# Substitutions in a minibinder against FliW

The target is flagellar assembly factor FliW from unclassified Spirochaetota.

Target sequence: MVQIAMTNVETKAYGFVDVPESRILTFVKPILGFEDLEKFAIIDVRGLPGFYWLQSLENKNLAIIVSRPNKLLDQEYIIQIDNQESIFREMKLISRENLTCYLMVNVPQDPKQMTLNLMGPILVNSATLLAAQAISTKYTETKFPVFGIHNDDK

Starting binder: MKKKSLKEKKKEIRKNNKEQAELSQSGPSKNGLAKFDRMRREAAKKGEKLIKFDELFDVEDFEDEDE

This is the structural model for those sequences.
């Protein structure tokens, strides 16, 4: 019987949850504004496929919703980031096949106002579980509308 | 206005991260996310995505090496 190494994580949404170590990320480039926080768990949002909690292991009250861009966008999200060679080296990324991308989702009270942070992608090396928040050199929007509703008259 | 330095990009991302952390504490319930998922499924039935990403890219975007 193969034992799966688990960590008991106190989560904001669900209380204590056992999380496989394969879902625990170590940030080599921190989430900006939370530079003290290194360890995060990827936890499925219950009942909503394609969305995840990025839950801090070090601050139980901090969890941010992320999603895979290919789930939401009609075209491929291009990973083109500042300082790319250094970041990929710190993540120990050998093959781009192991590069996973998440985008933070801004989910306000009105879900029609949902936005994606295209400029600050969360990158993960699936082989090493090392992660980084990077800075896009291609996209400039931190609040790109998920729904095609963009009202210039506010 | 439009010429964002790396420092300005970091500041903008940091601000967005903190806003998202606050929204996750008091943001929409699972009902709001379920409504989003229903809207996405209905768009998919019409062969559409909710986000039309092509308007961010100029198809004539060429940084060609003239050589």
């Amino acid at each position: 019987m193969v034992q799966i190494a688990m960590t008991n994580v106190e989560t904001k949404a669900y209380g204590f949850v056992d999380v496989p170590e394969s879902r625990i990320l170590t940030f080599v480039k921190p989430i900006l504004g939370f530079e003290d926080l290194e360890k995060f768990a990827i936890i499925d949002v219950r009942g909503l496929p394609g969305f995840y909690w990025l839950q801090s292991l070090e601050n139980k009250n901090l969890a941010i919703i992320v999603s895979r861009p290919n789930k939401l966008l009609d075209q491929e999200y291009i990973i083109q980031i500042d300082n790319q060679e250094s970041i990929f080296r710190e993540m120990k990324l050998i093959s781009r096949e192991n590069l996973t991308c998440y985008l933070m989702v801004n989910v306000p009270q009105d879900p029609k106002q949902m936005t994606l942070n295209l400029m600050g992608p969360i990158l993960v090396n699936s082989a090493t579980l090392l992660a980084a928040q990077a800075i896009s050199t291609k996209y400039t929007e931190t609040k790109f509308p998920v729904f095609g509703i963009h009202n210039d008259d506010k | 206005m439009k010429k964002k330095s790396l420092k300005e990009k970091k500041k903008e991302i940091r601000k967005n991260n903190k806003e998202q952390a606050e929204l996750s504490q008091s943001g929409p319930s699972k009902n709001g996310l379920a409504k989003f998922d229903r809207m996405r499924r209905e768009a998919a039935k019409k062969g559409e995505k909710l986000i039309k990403f092509d308007e961010l890219f100029d198809v004539e975007d060429f940084e060609d090496e003239d050589e």

All structures here are modeled, and every effect on binding is predicted from them rather than measured.

## Round 1: A21R/F36P/D61L

A21R/F36P/D61L is predicted to be damaging, so the starting design remains the template. The variant cannot be placed reliably on FliW. Arginine may crowd the site where binder A21 meets target F34 and I64, while proline may distort helix 2 and removes a ring lying against target F51, M114 and F147. Binder D61 had no stable contact.

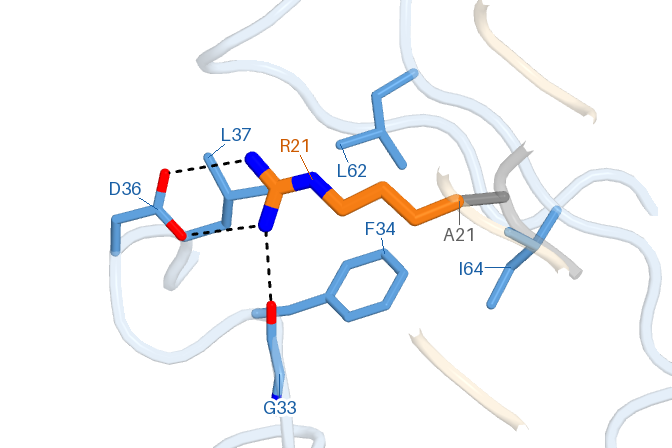
A21R near target F34, L62 and I64, with the old side chain gray, the new one orange and target residues blue. In every panel, a dashed line is a polar contact in that particular model; only those that persist from model to model count as bonds in the text.

## Round 2: S26E/K49F/F53L

S26E/K49F/F53L is predicted to be tolerated, without improving on the template. Binder loop position 26 stays peripheral, and F49 trades a hydrogen bond for packing against target L72 and L73. In helix 3, the smaller L53 loses target Q75, Y77, L118 and Y139. Gains and losses may cancel.

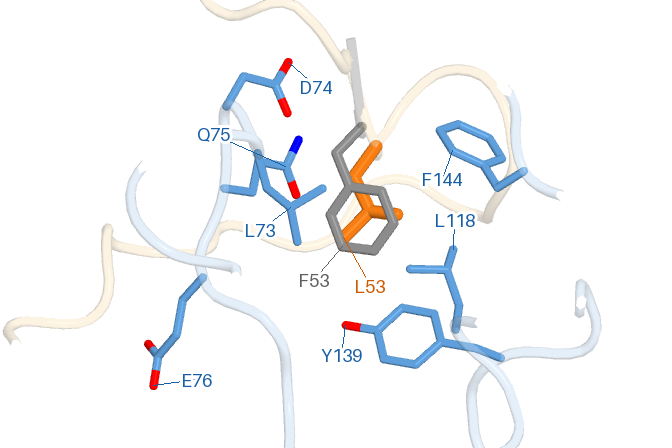
F53L beside target L73, D74, L118 and Y139.

## Round 3: A21M/A34Y/L50M

The prediction for A21M/A34Y/L50M is neutral, and the template stays. Binder M21 adds target L62 to its hydrophobic neighbors, suggesting room for a flexible nonpolar chain. Binder Y34 gains a hydrogen bond to the target R46 backbone, whereas M50 loses target V146 and G148.

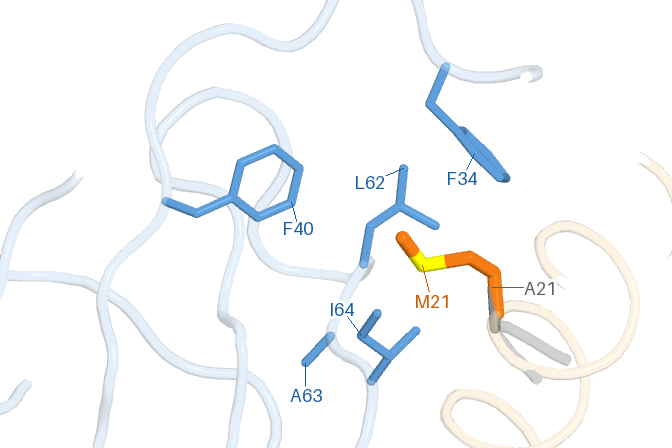
A21M among target F34, L62 and I64.

## Round 4: D37R

D37R is predicted to be advantageous and enters the template. On helix 2, aspartate touched only target L48. Arginine also lies along target G47 and hydrogen-bonds to the R46 backbone, probably because it can reach a loop carbonyl and donate to it. The binder shifts, bringing its L33 against target W53 and I65.

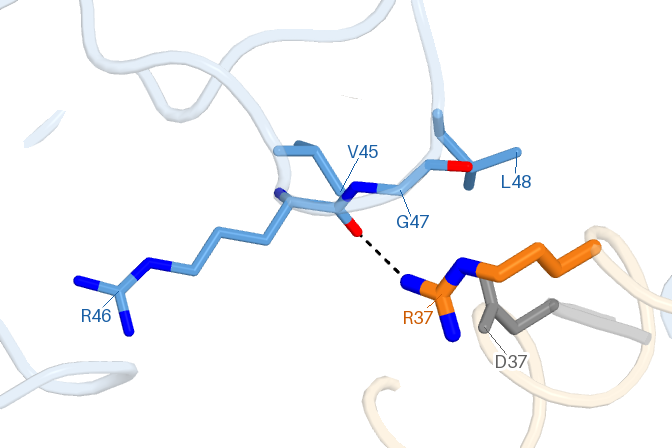
D37R at target R46, G47 and L48, with the old binder superimposed on the new pose.

## Round 5: Q25I

Q25I is predicted to be damaging and is discarded. Just past helix 1, glutamine rested against target K12, N61 and L62 and hydrogen-bonded to the N61 backbone. Isoleucine holds no lasting contact, which suggests that this site suits a long side chain with a polar tip.

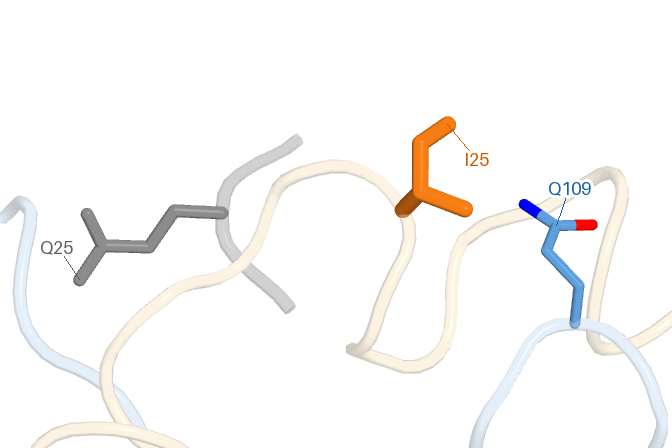
Q25I and target Q109, with the old binder overlaid on the new pose.

## Round 6: L33H

The predicted effect of L33H is damaging, so leucine stays. From helix 2 it filled a hydrophobic patch of target L48, W53, I65 and V107. Histidine, presumably too polar or poorly shaped for that patch, only grazes target G47 and L48. The pose moves, and binder R37 loses its hydrogen bond.

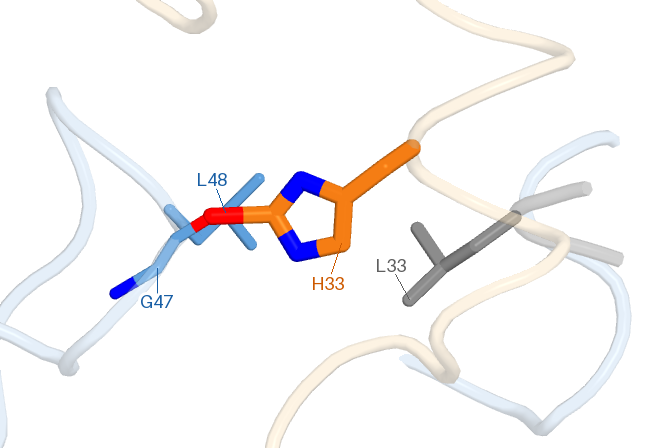
L33H near target G47 and L48, with the old binder overlaid on the new pose.

## Round 7: K10L/N17Q

K10L/N17Q is predicted to be severely damaging and is rejected. No dependable binding mode emerges. In helix 1 of the template, K10 lies against target L32 and I135, while N17 hydrogen-bonds to target Q133 and the L32 backbone. Glutamine's extra methylene could misalign those bonds, although K10L may also be responsible.

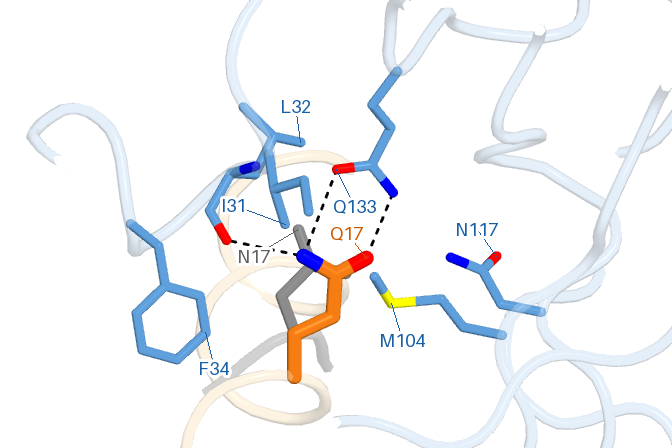
N17Q among target I31, L32, M104 and Q133.

## Round 8: P28N/E67K

Together, P28N/E67K is predicted to be advantageous, and both substitutions join the template. At the start of helix 2, proline only brushed the target's V107–Q109 loop, whereas asparagine packs against Q109 and hydrogen-bonds to it. Binder position 67 has no persistent partner either way, making the new amide the likelier, though unproven, contributor.

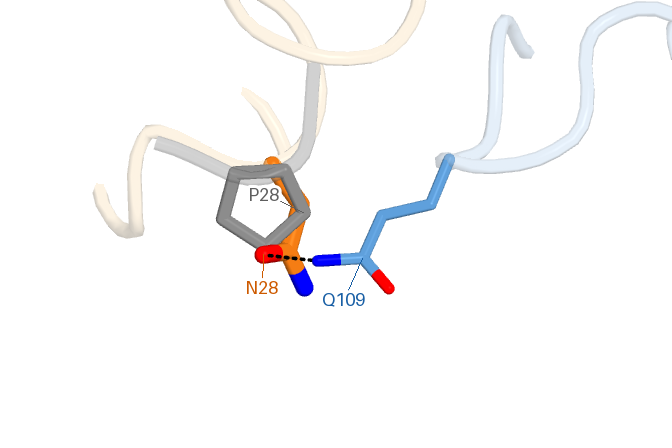
P28N next to target Q109.

## Round 9: N16Q

N16Q is predicted to be tolerated but is not retained. On helix 1, asparagine hydrogen-bonded to target N117 and the T142 backbone, while glutamine simply rests against target T142 and K143. Hydrogen bonds gained by binder E12 and Q25 may compensate.

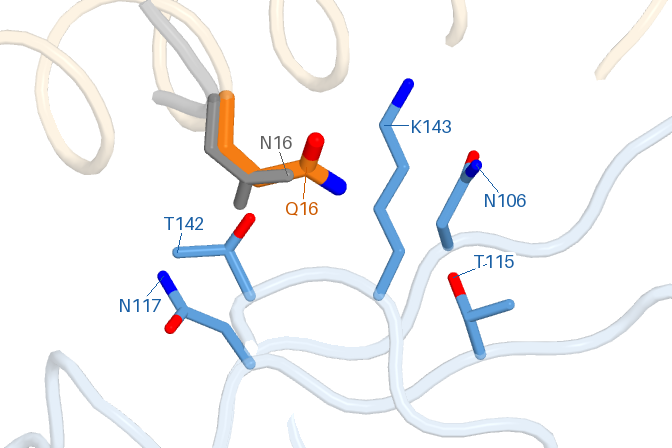
N16Q near target N117, T142 and K143.

## Round 10: S29P/K67R

S29P/K67R is predicted to be neutral, leaving the template unchanged. Binder position 29 skims the target in both forms, and R67 remains free. Binder K30 and G32 gain backbone hydrogen bonds to the target's V107–Q109 loop, while binder N28 and R40 lose packing. Proline may be acceptable because it falls early in helix 2.

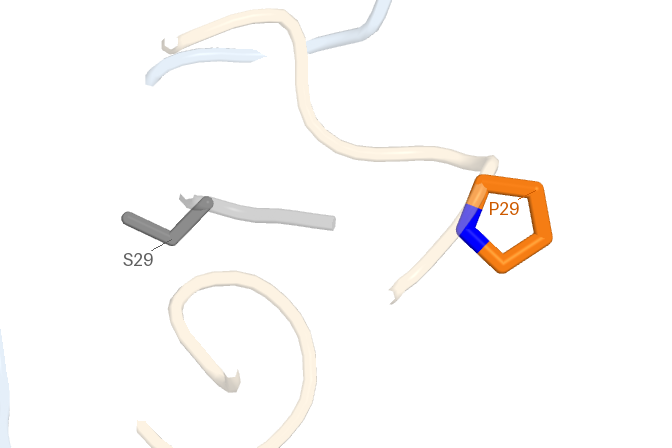
S29P, with the old binder overlaid on the new pose and no target residue near enough to draw.

## Round 11: N28T/R37E/K67E

Modeling predicts that N28T/R37E/K67E is tolerated, and the template stands. Binder T28 contacts target P108 and Q109 without asparagine's hydrogen bond, and E37 keeps only target L48. Position 67 of the binder stays unengaged. New contacts from binder Q20 and Q25 may offset the losses, so neither lost bond appears indispensable.

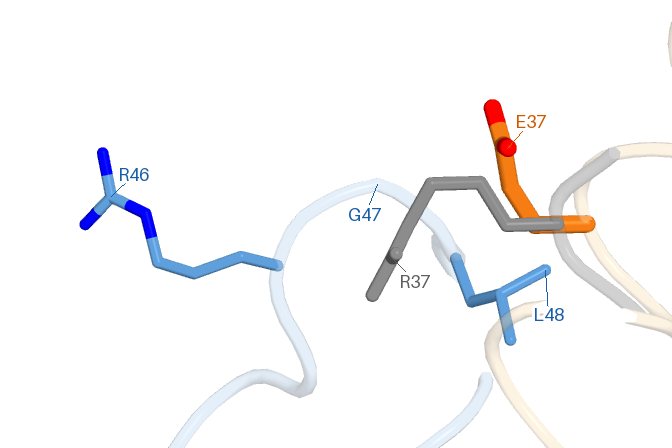
R37E beside target R46, G47 and L48.

## Round 12: L6Y/S29F/R37F

L6Y/S29F/R37F is predicted to be strongly damaging and is dropped. Binder Y6 keeps leucine's partners, target D82 and I135. Binder F29 presses onto target W53, I65 and V107, possibly crowding the patch used by binder L33. Binder F37 cannot make arginine's hydrogen bond and scarcely reaches target G47. No substitution can be blamed alone.

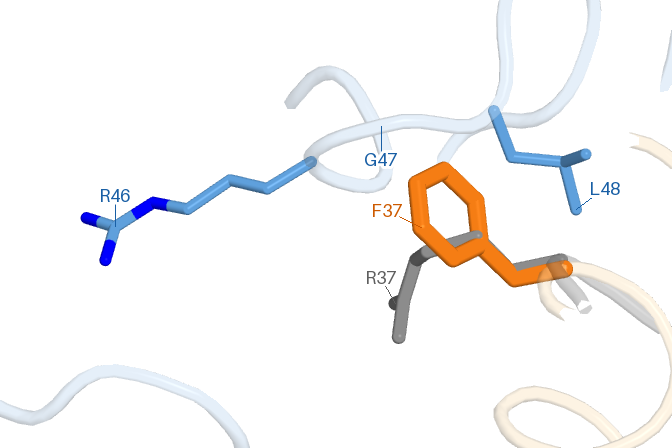
R37F beside target R46, G47 and L48.

## Round 13: S24T/N28L/M39R

For S24T/N28L/M39R, the prediction is highly damaging, and the template is kept. Binder positions 24 and 28 lose their hydrogen bonds to target A63 and Q109. In a shifted pose, they take over target W53, I65 and V107 from binder L33, so the added hydrophobic surface may promote a poorer arrangement. Binder R39 exchanges packing against target P111 and K112 for a salt bridge to D110.

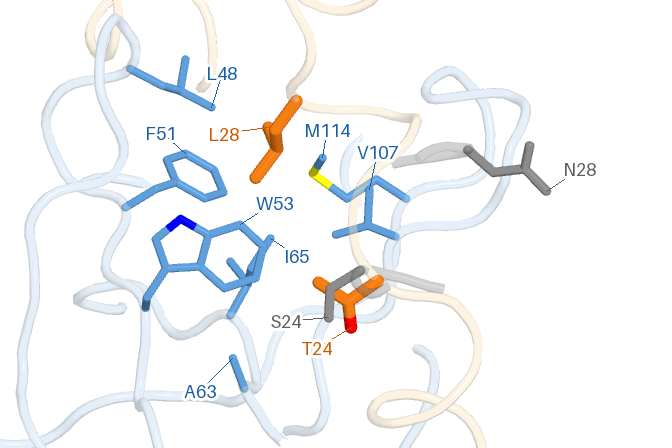
N28L and S24T near target W53, I65 and V107, with the old binder overlaid on the new pose.

## Round 14: K9R/L56M

K9R/L56M is predicted to be tolerated and is not carried forward. On helix 1, arginine preserves lysine's packing against target M119 and I135 and its hydrogen bond to the S136 backbone. Binder M56 loses only a glancing contact with target K71.

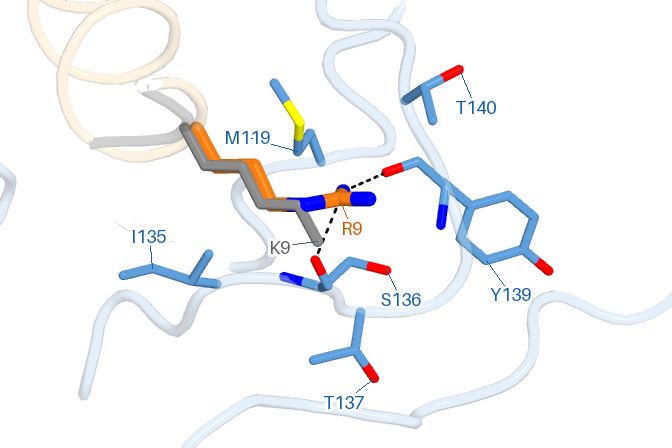
K9R among target M119, I135 and S136.

## Round 15: K9R

On its own, K9R is predicted to be neutral, so the template keeps lysine. Arginine retains the same partners and adds a hydrogen bond to the target Y139 backbone, without evident benefit. Either long, basic side chain seems to serve.

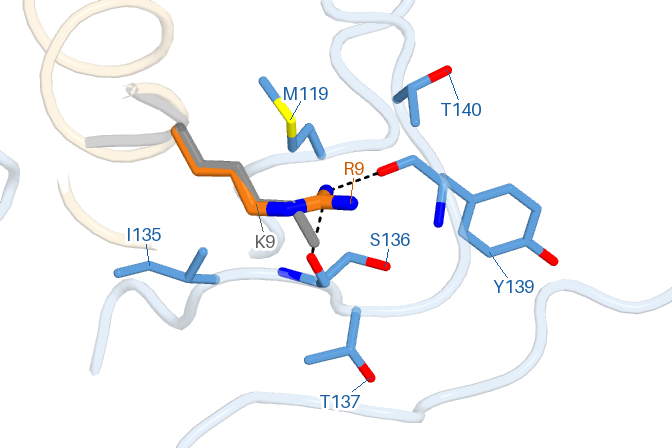
K9R with target M119, I135, S136 and Y139.

## Round 16: Q20N/L23K/F36L

Q20N/L23K/F36L is predicted to be advantageous and becomes the template. Binder N20 keeps target I64 but loses N106, which binder position 23 barely reaches before or after. Binder L36 retains target L48, F51, P111 and M114 but gives up F147. These contacts do not explain the gain. The smaller side chains may let binder S24 settle against target I64 and I65, where it gains packing and a hydrogen bond to the backbone.

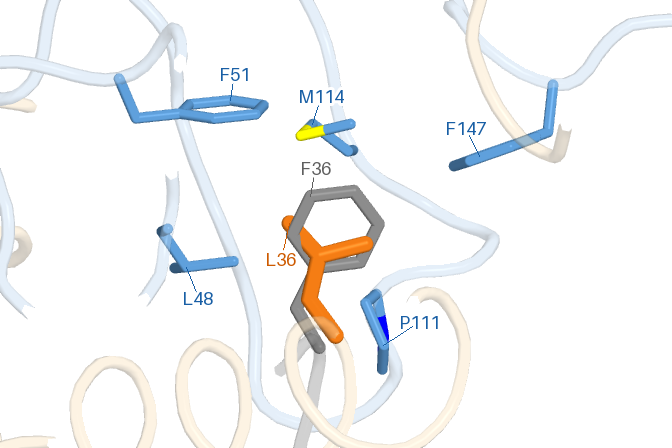
F36L among target L48, F51, P111, M114 and F147.

## The resulting design

The best design carries Q20N/L23K/P28N/F36L/D37R/E67K. It is predicted to be far better than the starting binder, and its interface is modeled with confidence.

Final binder: MKKKSLKEKKKEIRKNNKENAEKSQSGNSKNGLAKLRRMRREAAKKGEKLIKFDELFDVEDFEDEDK

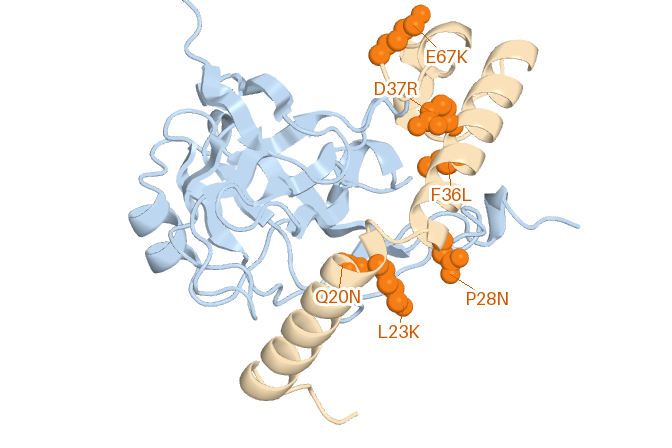
The final complex, with the target pale blue, the binder pale orange and substituted side chains as orange spheres.

## What the predictions favor against FliW

Along binder helix 1, the predictions favor keeping aliphatic surface from L6, K9, K10 and I13 against the target patch around L32, M119 and I135. They also favor asparagine at binder position 17, and alanine or methionine at 21. Polar binder residues S24 and Q25 supply hydrogen bonds to the target backbone.

On helix 2, leucines at 33 and 36 cover the hydrophobic surface around target L48, F51, W53 and I65. Asparagine at binder position 28 and arginine at 37 reach the flanking target loops, although threonine and glutamate there are tolerated in combination.

The clearest binder substitutions to avoid are Q25I and L33H, each predicted to be damaging alone. Combined substitutions also caution against arginine at 21, proline at 36, K10L/N17Q, phenylalanines at 29 and 37, and added hydrophobic bulk at 24 and 28 that could displace binder L33.